# Designing a nanobody against ribosome-binding factor A

The target, ribosome-binding factor A from Polyangiaceae (possibly one domain of it): MGKDRSRSRAGARSGVDADSLFGGTAARKAQRKERQLCRQVQEAVSDALAALRDDVLQDVWVMDVEPAPDASRLAVIVRGGPSSPPDEVVARLERVAGYVRSEVAAAITRKRAPTLTFQVLPPEVAP

The starting nanobody: QVQLVESGGGLVQAGGSLRLSCAASGFTFSSNIIYWYRQAPGKEREWVAAIFPSGDTTRYADSVKGRFTISRDNAKNTVYLQMNSLKPEDTAVYYCNVNPFDESGRQRFYWGQGTQVTVSA

Structure prediction before any mutation:
Amino acid sequence: MGKDRSRSRAGARSGVDADSLFGGTAARKAQRKERQLCRQVQEAVSDALAALRDDVLQDVWVMDVEPAPDASRLAVIVRGGPSSPPDEVVARLERVAGYVRSEVAAAITRKRAPTLTFQVLPPEVAP
Amino acid sequence: QVQLVESGGGLVQAGGSLRLSCAASGFTFSSNIIYWYRQAPGKEREWVAAIFPSGDTTRYADSVKGRFTISRDNAKNTVYLQMNSLKPEDTAVYYCNVNPFDESGRQRFYWGQGTQVTVSA
Repeated sequence: MGKDRSRSRAGARSGVDADSLFGGTAARKAQRKERQLCRQVQEAVSDALAALRDDVLQDVWVMDVEPAPDASRLAVIVRGGPSSPPDEVVARLERVAGYVRSEVAAAITRKRAPTLTFQVLPPEVAP
Repeated sequence: QVQLVESGGGLVQAGGSLRLSCAASGFTFSSNIIYWYRQAPGKEREWVAAIFPSGDTTRYADSVKGRFTISRDNAKNTVYLQMNSLKPEDTAVYYCNVNPFDESGRQRFYWGQGTQVTVSA
């Protein structure tokens, strides 16, 4: 309408839209895609671990996936079952990290899969 | 090599405040959860707080919830613990902790040297 002076066209200002004032449409779109990617990776990691015939890893709960620091490198934050020592969870995850990463890459069907780093929460850390 | 150096401890009266800092180096700080633990004399080390890599997600032990605030500055590789409404029961050596994965994919556990917090009645 009367707001053709968006940053995407001229870089000068004028009849600005709200997107220009708050970081622009491209930045908000990138943030939404990043959050969506994190949710997709969280689901894919959960599915990959559940499909394994490993009694410790079947009880692992993927609590969160965060940019660390951006969409090319994600932190996958997990908790083991109540009777699983953190050392054992770490050891089992180390053995299957390559498998999990491959399953995630296949499941998200993107041209470039993010690098995944695992963080295992100690059992004493509140849910 | 991984280093964690706590500072900001001291003697304070009950109801007072302290701010602890943990300066970190030797690992990818922005990719790791950072933890605070404490150990009172004669007791086992106990978890206090955790902060996720982005800084947006935090967790607290019930005994400190509402009184302590964990925060991080990824540009400075530093994590903080703001401790308000301190009680004598908060007297302990406070440690920061990180558990990064090394180049071989092995997770290692690192602790700082600790900083003493003493809360007098």

The site centered on the target's strands, where M63, I77 and L121 offered hydrophobic surface and D64, E66 and Q119 offered polar groups. Beside them lay a helix carrying P86, D87, V90 and E94, and the C-terminal tail from P122 to P127. Nanobody residues are numbered sequentially, not by an antibody scheme.

All structures and changes in binding described here were predicted, and none was measured. Each design added mutations to the running best and was compared with it.

## The CDRs against the strands and helix

The first design combined I33V in CDR1 with F52W in CDR2, written from here on as I33->V and F52->W. I33 had rested against the target's I77, Q119 and L121, and F52 against its E66, I77 and L121. The predicted effect was strongly negative, and the starting nanobody stayed the running best. The complex could not be modelled reliably, so contacts offered no explanation.

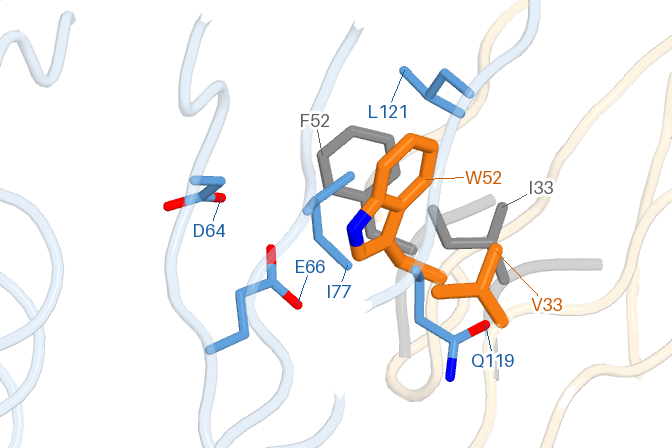
I33->V and F52->W, with old side chains in gray, new ones in orange, and target residues D64, E66, I77, Q119 and L121 in blue. Here and below, any dashes link polar atoms that lie close in one sampled model; the discussion ignores those that don't recur across predictions.

The second design joined F52->W to Y35->H and F101->P. Y35 had touched the target's L121, P122 and V125, and F101, in CDR3, its E94 and F118. This design was predicted to bind better and became the running best. W52 kept the phenylalanine's contacts and added a hydrogen bond to the target's D64. H35 only grazed the target, and P101 lay against target T117. Tryptophan offers both a broad ring and an NH donor, which plausibly suited this mixed hydrophobic and acidic patch, though the credit belonged to the mutations as a set.

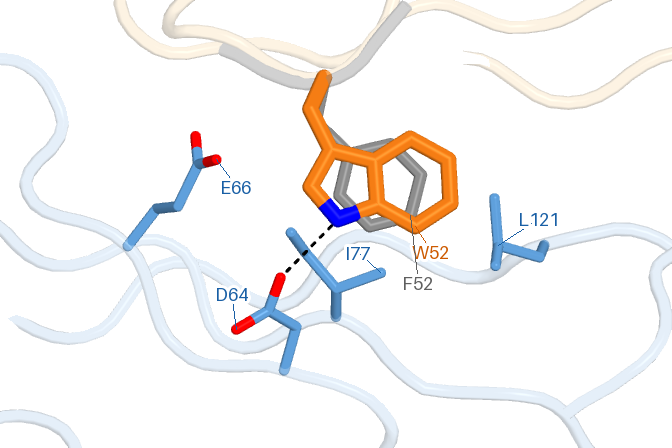
F52->W beside target residues D64, E66, I77 and L121.

Next, I33->V was paired with F109->W. I33 sat on the target's strands, while F109, in CDR3, lay against its helix at P86, D87 and V90. The pair ranked higher and was carried forward. V33 kept the isoleucine's contacts, including a backbone hydrogen bond to target Q119. W109 leaned on the target's P86 and hydrogen-bonded to its D87, a likely source of the gain. Both mutations of the first design were now in the running best, so their effect appeared to depend on the residues around them.

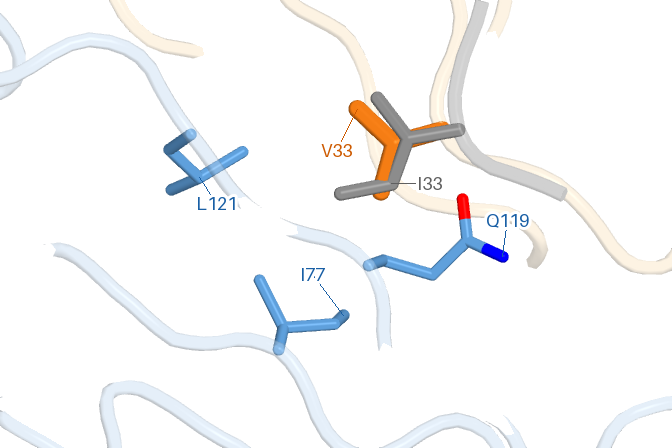
I33->V beside target residues I77, Q119 and L121.

W52->I and W109->A then replaced two tryptophans, one spanning the target's M63, D64, E66, I77 and L121, the other meeting its P86 and D87. By the model, this nanobody was much less likely to bind. Its pose shifted, I52 reached only target L121, and A109 merely brushed target D87. The smaller side chains probably covered too little surface, and neither could hydrogen-bond to an aspartate.

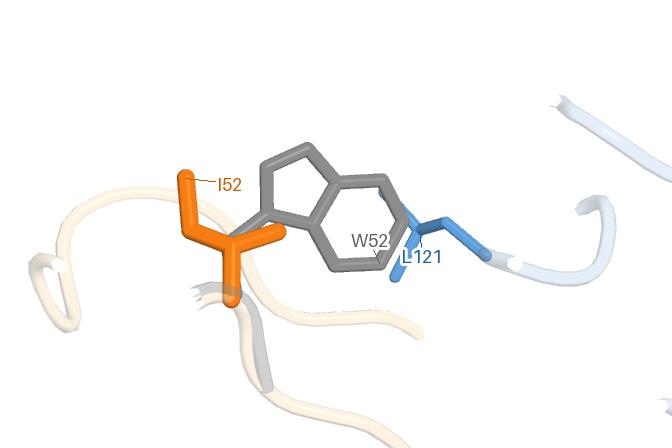
W52->I near target L121, with the two designs superimposed.

## The rim of the site and CDR3

The fifth design carried S31->G and T58->A. S31 had touched the target's A68 and hydrogen-bonded to its backbone, whereas T58 had no lasting contact. The predicted effect was positive, and both mutations entered the running best. G31 only skimmed the target, A58 stayed out of contact, and V33 lost touch with target L121. The contacts did not explain the gain, though glycine may have let CDR1 settle more comfortably.

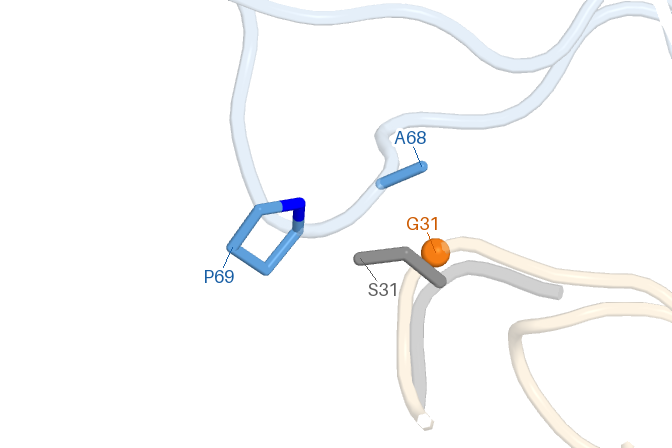
S31->G beside target residues A68 and P69.

G31->S, E103->P and W109->Y followed. G31 had lain close to the target's A68, A75 and Q119, E103 had no regular partner, and W109 held the target's P86 and D87. Together they were expected to hurt badly. S31 recovered its hydrogen bond, and P103 made no stable contact. Y109 stayed against target P86 but lacked the bond to D87. That loss may have mattered, as may stiffening CDR3 with another proline.

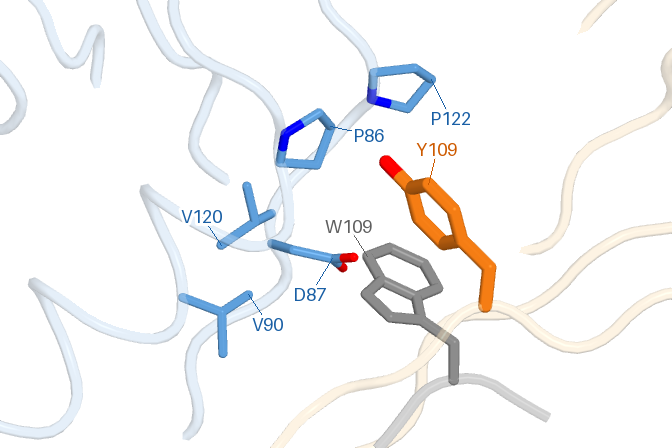
W109->Y with target residues P86, D87, V90, V120 and P122.

The seventh design made R106->Y and W109->N, replacing an arginine that grazed the target's E94 and the tryptophan on its helix. It ranked far lower. The nanobody took a different pose, with Y106 against the target's A97 and R101. N109 touched the target's D87 and V90 and hydrogen-bonded to the D87 backbone. These new contacts apparently did not make up for the original arrangement.

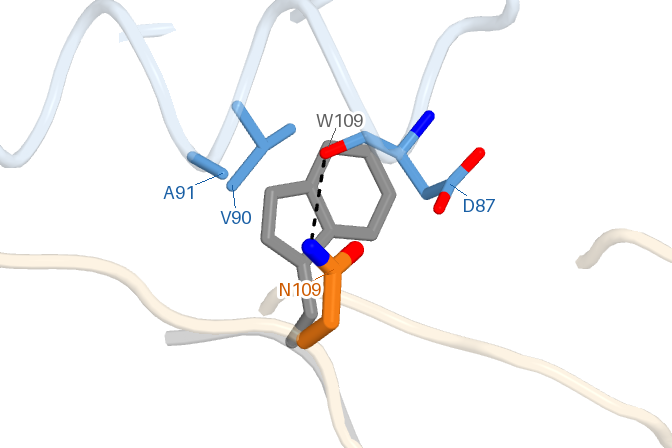
W109->N near target residues D87, V90 and A91, with the two designs superimposed.

In CDR2, P53->E and R59->Y came together. P53 had made glancing contact with the target's E66, P67, A75 and I77, and R59 had rested on its V125. Binding was predicted to be much worse, and no dependable pose emerged. A glutamate near the target's E66 could have been repelled, and losing proline could have loosened the loop, but neither idea could be checked.

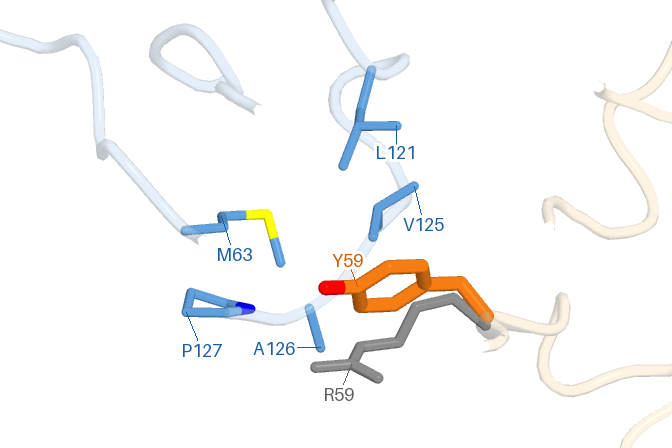
R59->Y near target residues M63, L121 and V125 to P127, with the two designs superimposed.

Back in CDR3, Q107->W accompanied W109->N. Q107 had hydrogen-bonded through its backbone to the target's E94, and also to the backbone of target F118, while W109 met the helix. The predicted effect was heavily negative. W107 kept those bonds and nestled among the target's V90, L93, E94 and F118, but N109 had no lasting contact. Extra hydrophobic contact at 107 seemingly could not replace the ring at 109, though W107 was never tried alone.

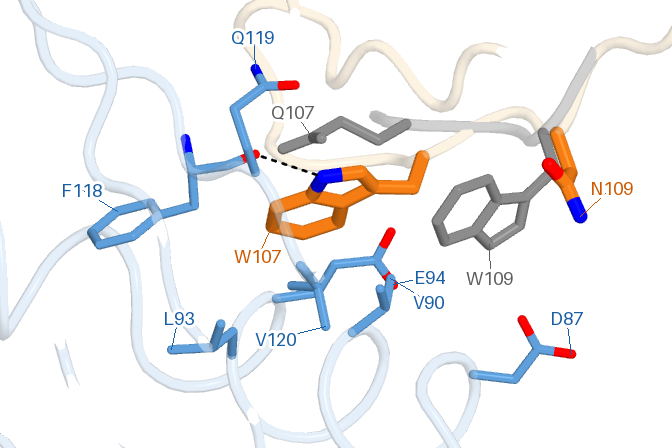
Q107->W and W109->N near target residues D87, V90, L93, E94 and F118 to V120.

## Around CDR1 and CDR2

The tenth design combined V33->N with W109->Y. V33 had rested on the target's I77 and Q119, and W109 on its P86, with a bond to D87. The model made binding far less likely and gave no trustworthy structure. Burying a polar amide against the target's isoleucine may have been costly, but Y109 had also appeared in an earlier design that ranked far lower.

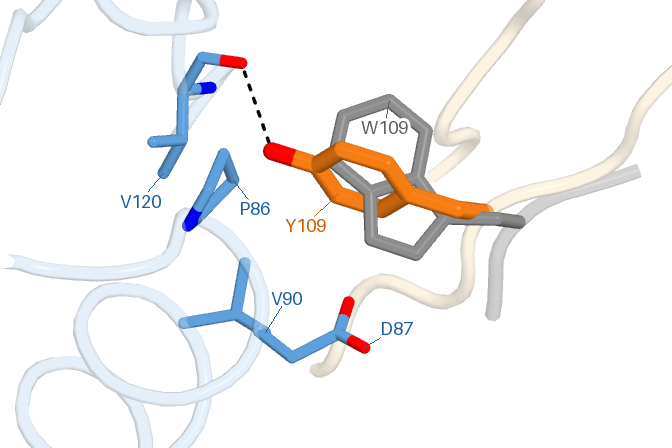
W109->Y beside target residues P86, D87, V90 and V120.

P53->K, T57->I and R59->K all fell in CDR2. P53 and T57 had lightly touched the target around E66, and R59 had met its V125. This combination ranked much lower, and its placement on the target was uncertain. Designs with either charge at 53 had now fared poorly, which might reflect a need for proline's shape, although both also changed R59.

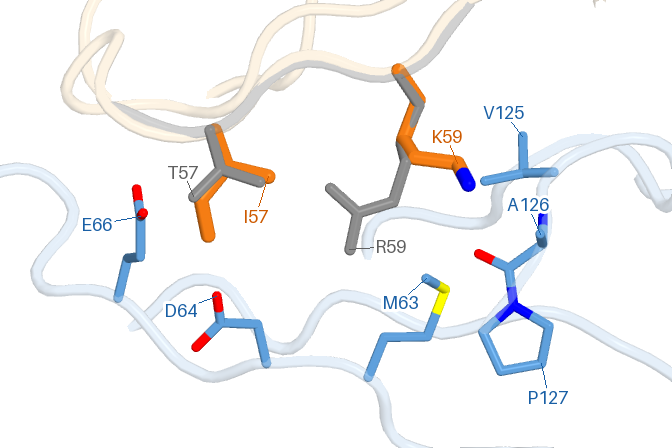
T57->I and R59->K near target residues M63, D64, E66 and V125 to P127, with the two designs superimposed.

G31->L and G105->S replaced glycines in light contact with the target, the first near its A68 and the second near its E94. They were expected to hurt considerably. L31 reached the target's A68 and R73, while S105 still only brushed E94. The contacts gave no clear reason, but glycine permits backbone angles that other residues resist, and either loop may have needed that freedom.

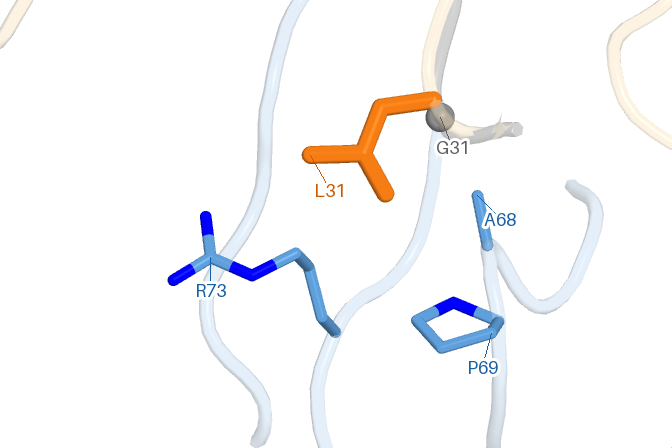
G31->L beside target residues A68, P69 and R73.

The next design made V33->I and W52->Y, at neighboring positions that both touched the target's I77. It was predicted to bind worse, though by less than the earlier setbacks. I33 regained target L121. Y52 kept a hydrogen bond to the target's D64 but no longer reached its M63 or L121. The bond alone was apparently insufficient, and tryptophan's wider ring probably contributed too.

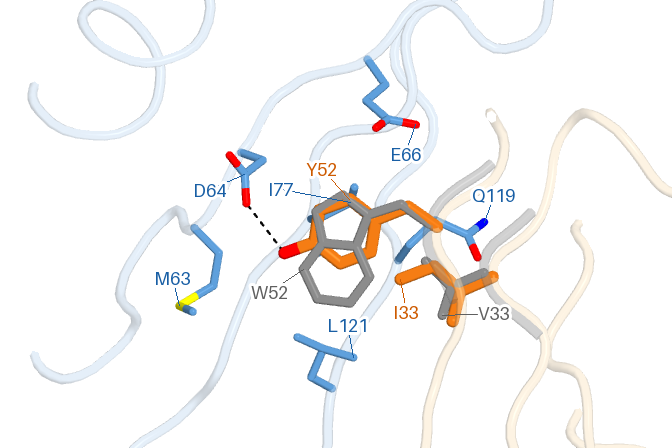
V33->I and W52->Y among target residues M63, D64, E66, I77, Q119 and L121.

H35->Y and W52->F, both returns to starting residues, were combined with W109->Q. H35 had touched the target's L121, W52 its strands and W109 its helix. The design ranked lower. Y35 reached the target's P122 and V125 again. F52 kept the hydrophobic contacts but lost target E66 and the bond to D64, and Q109 had no stable partner. Losing the tryptophans' bonds to the aspartates plausibly outweighed the added contact with the tail.

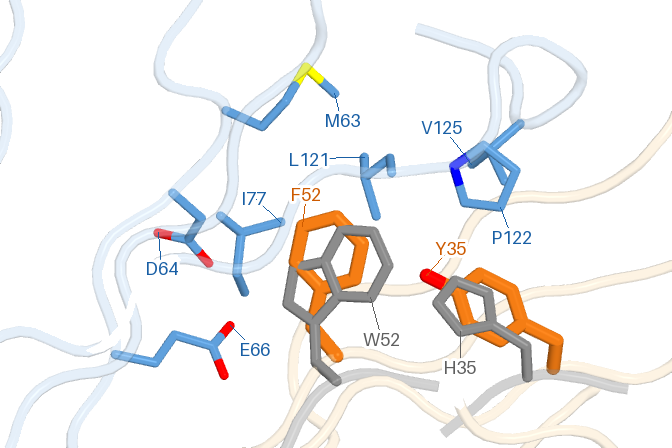
H35->Y and W52->F among target residues M63, D64, E66, I77, L121, P122 and V125.

N32->D, S54->K and R59->A altered polar residues. N32 had hydrogen-bonded to the target's Q119, S54 had bonded to its E66 through both backbone and side chain, and R59 had touched its V125. The predicted effect was sharply negative. D32 kept its bond with less surrounding contact, K54 lost the side-chain bond, and A59 hardly reached the tail. Lysine formed no salt bridge with the target's E66, suggesting that serine's short hydroxyl fitted that position better.

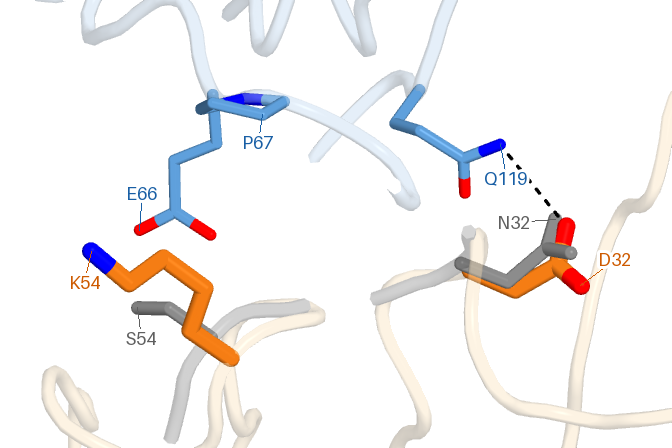
N32->D and S54->K beside target residues E66, P67 and Q119.

V33->N and W52->I changed the two residues lying over the target's I77. By the model, binding became much less likely, and the complex could not be placed with confidence. A polar residue next to a shortened hydrophobic one probably covered this patch poorly, in line with the earlier designs containing either mutation.

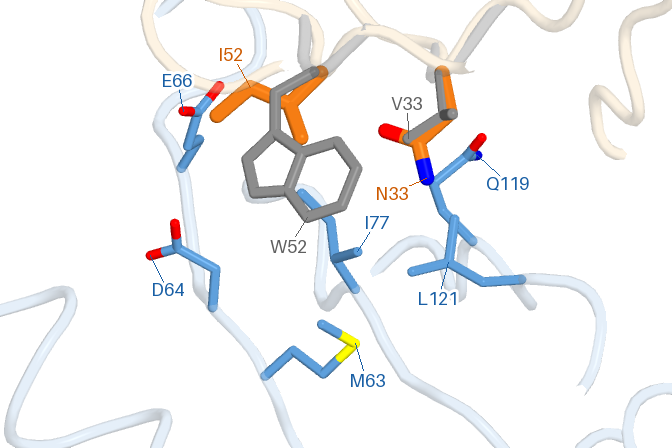
V33->N and W52->I near target residues M63, D64, E66, I77, Q119 and L121, with the two designs superimposed.

## What the target asks of a binder

The fifth design remained the overall best. It carried S31->G, I33->V, Y35->H, F52->W, T58->A, F101->P and F109->W, and was predicted to bind far better than the start, with a confidently modelled interface.

Its sequence: QVQLVESGGGLVQAGGSLRLSCAASGFTFSGNVIHWYRQAPGKEREWVAAIWPSGDTARYADSVKGRFTISRDNAKNTVYLQMNSLKPEDTAVYYCNVNPPDESGRQRWYWGQGTQVTVSA

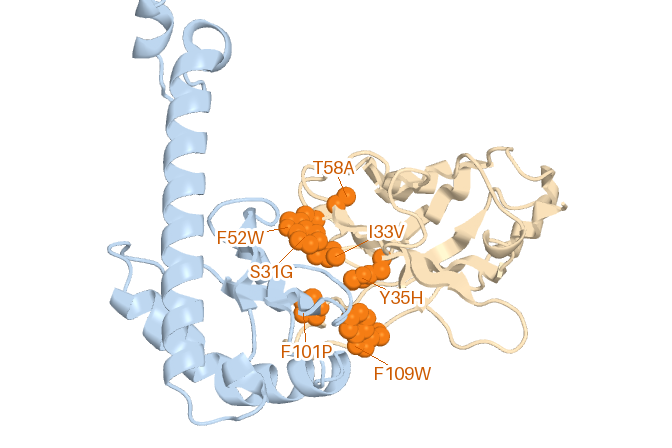
The final complex, with the target in pale blue, the nanobody in pale orange, and side chains that differ from the start as orange spheres.

The predictions favored tryptophan at nanobody positions 52 and 109, each covering hydrophobic surface while hydrogen-bonding to an aspartate. W52 spanned the target's M63, I77 and L121 and bonded to D64, while W109 lay on the target's P86 and bonded to D87. Position 33 suited a branched hydrophobic residue over target I77.

Around this core, the favored design used N32 to bond with the target's Q119, S54 with its E66, and Q107 with its E94 and F118. H35 touched target L121, P101 touched target T117, and W47 and R59 rested on the tail.

The predictions argued against smaller replacements for either tryptophan, asparagine at 33, a charge at 53, and giving up G31 or R59. Because mutations always came in groups and their effects could depend on context, these preferences were inferences from combinations.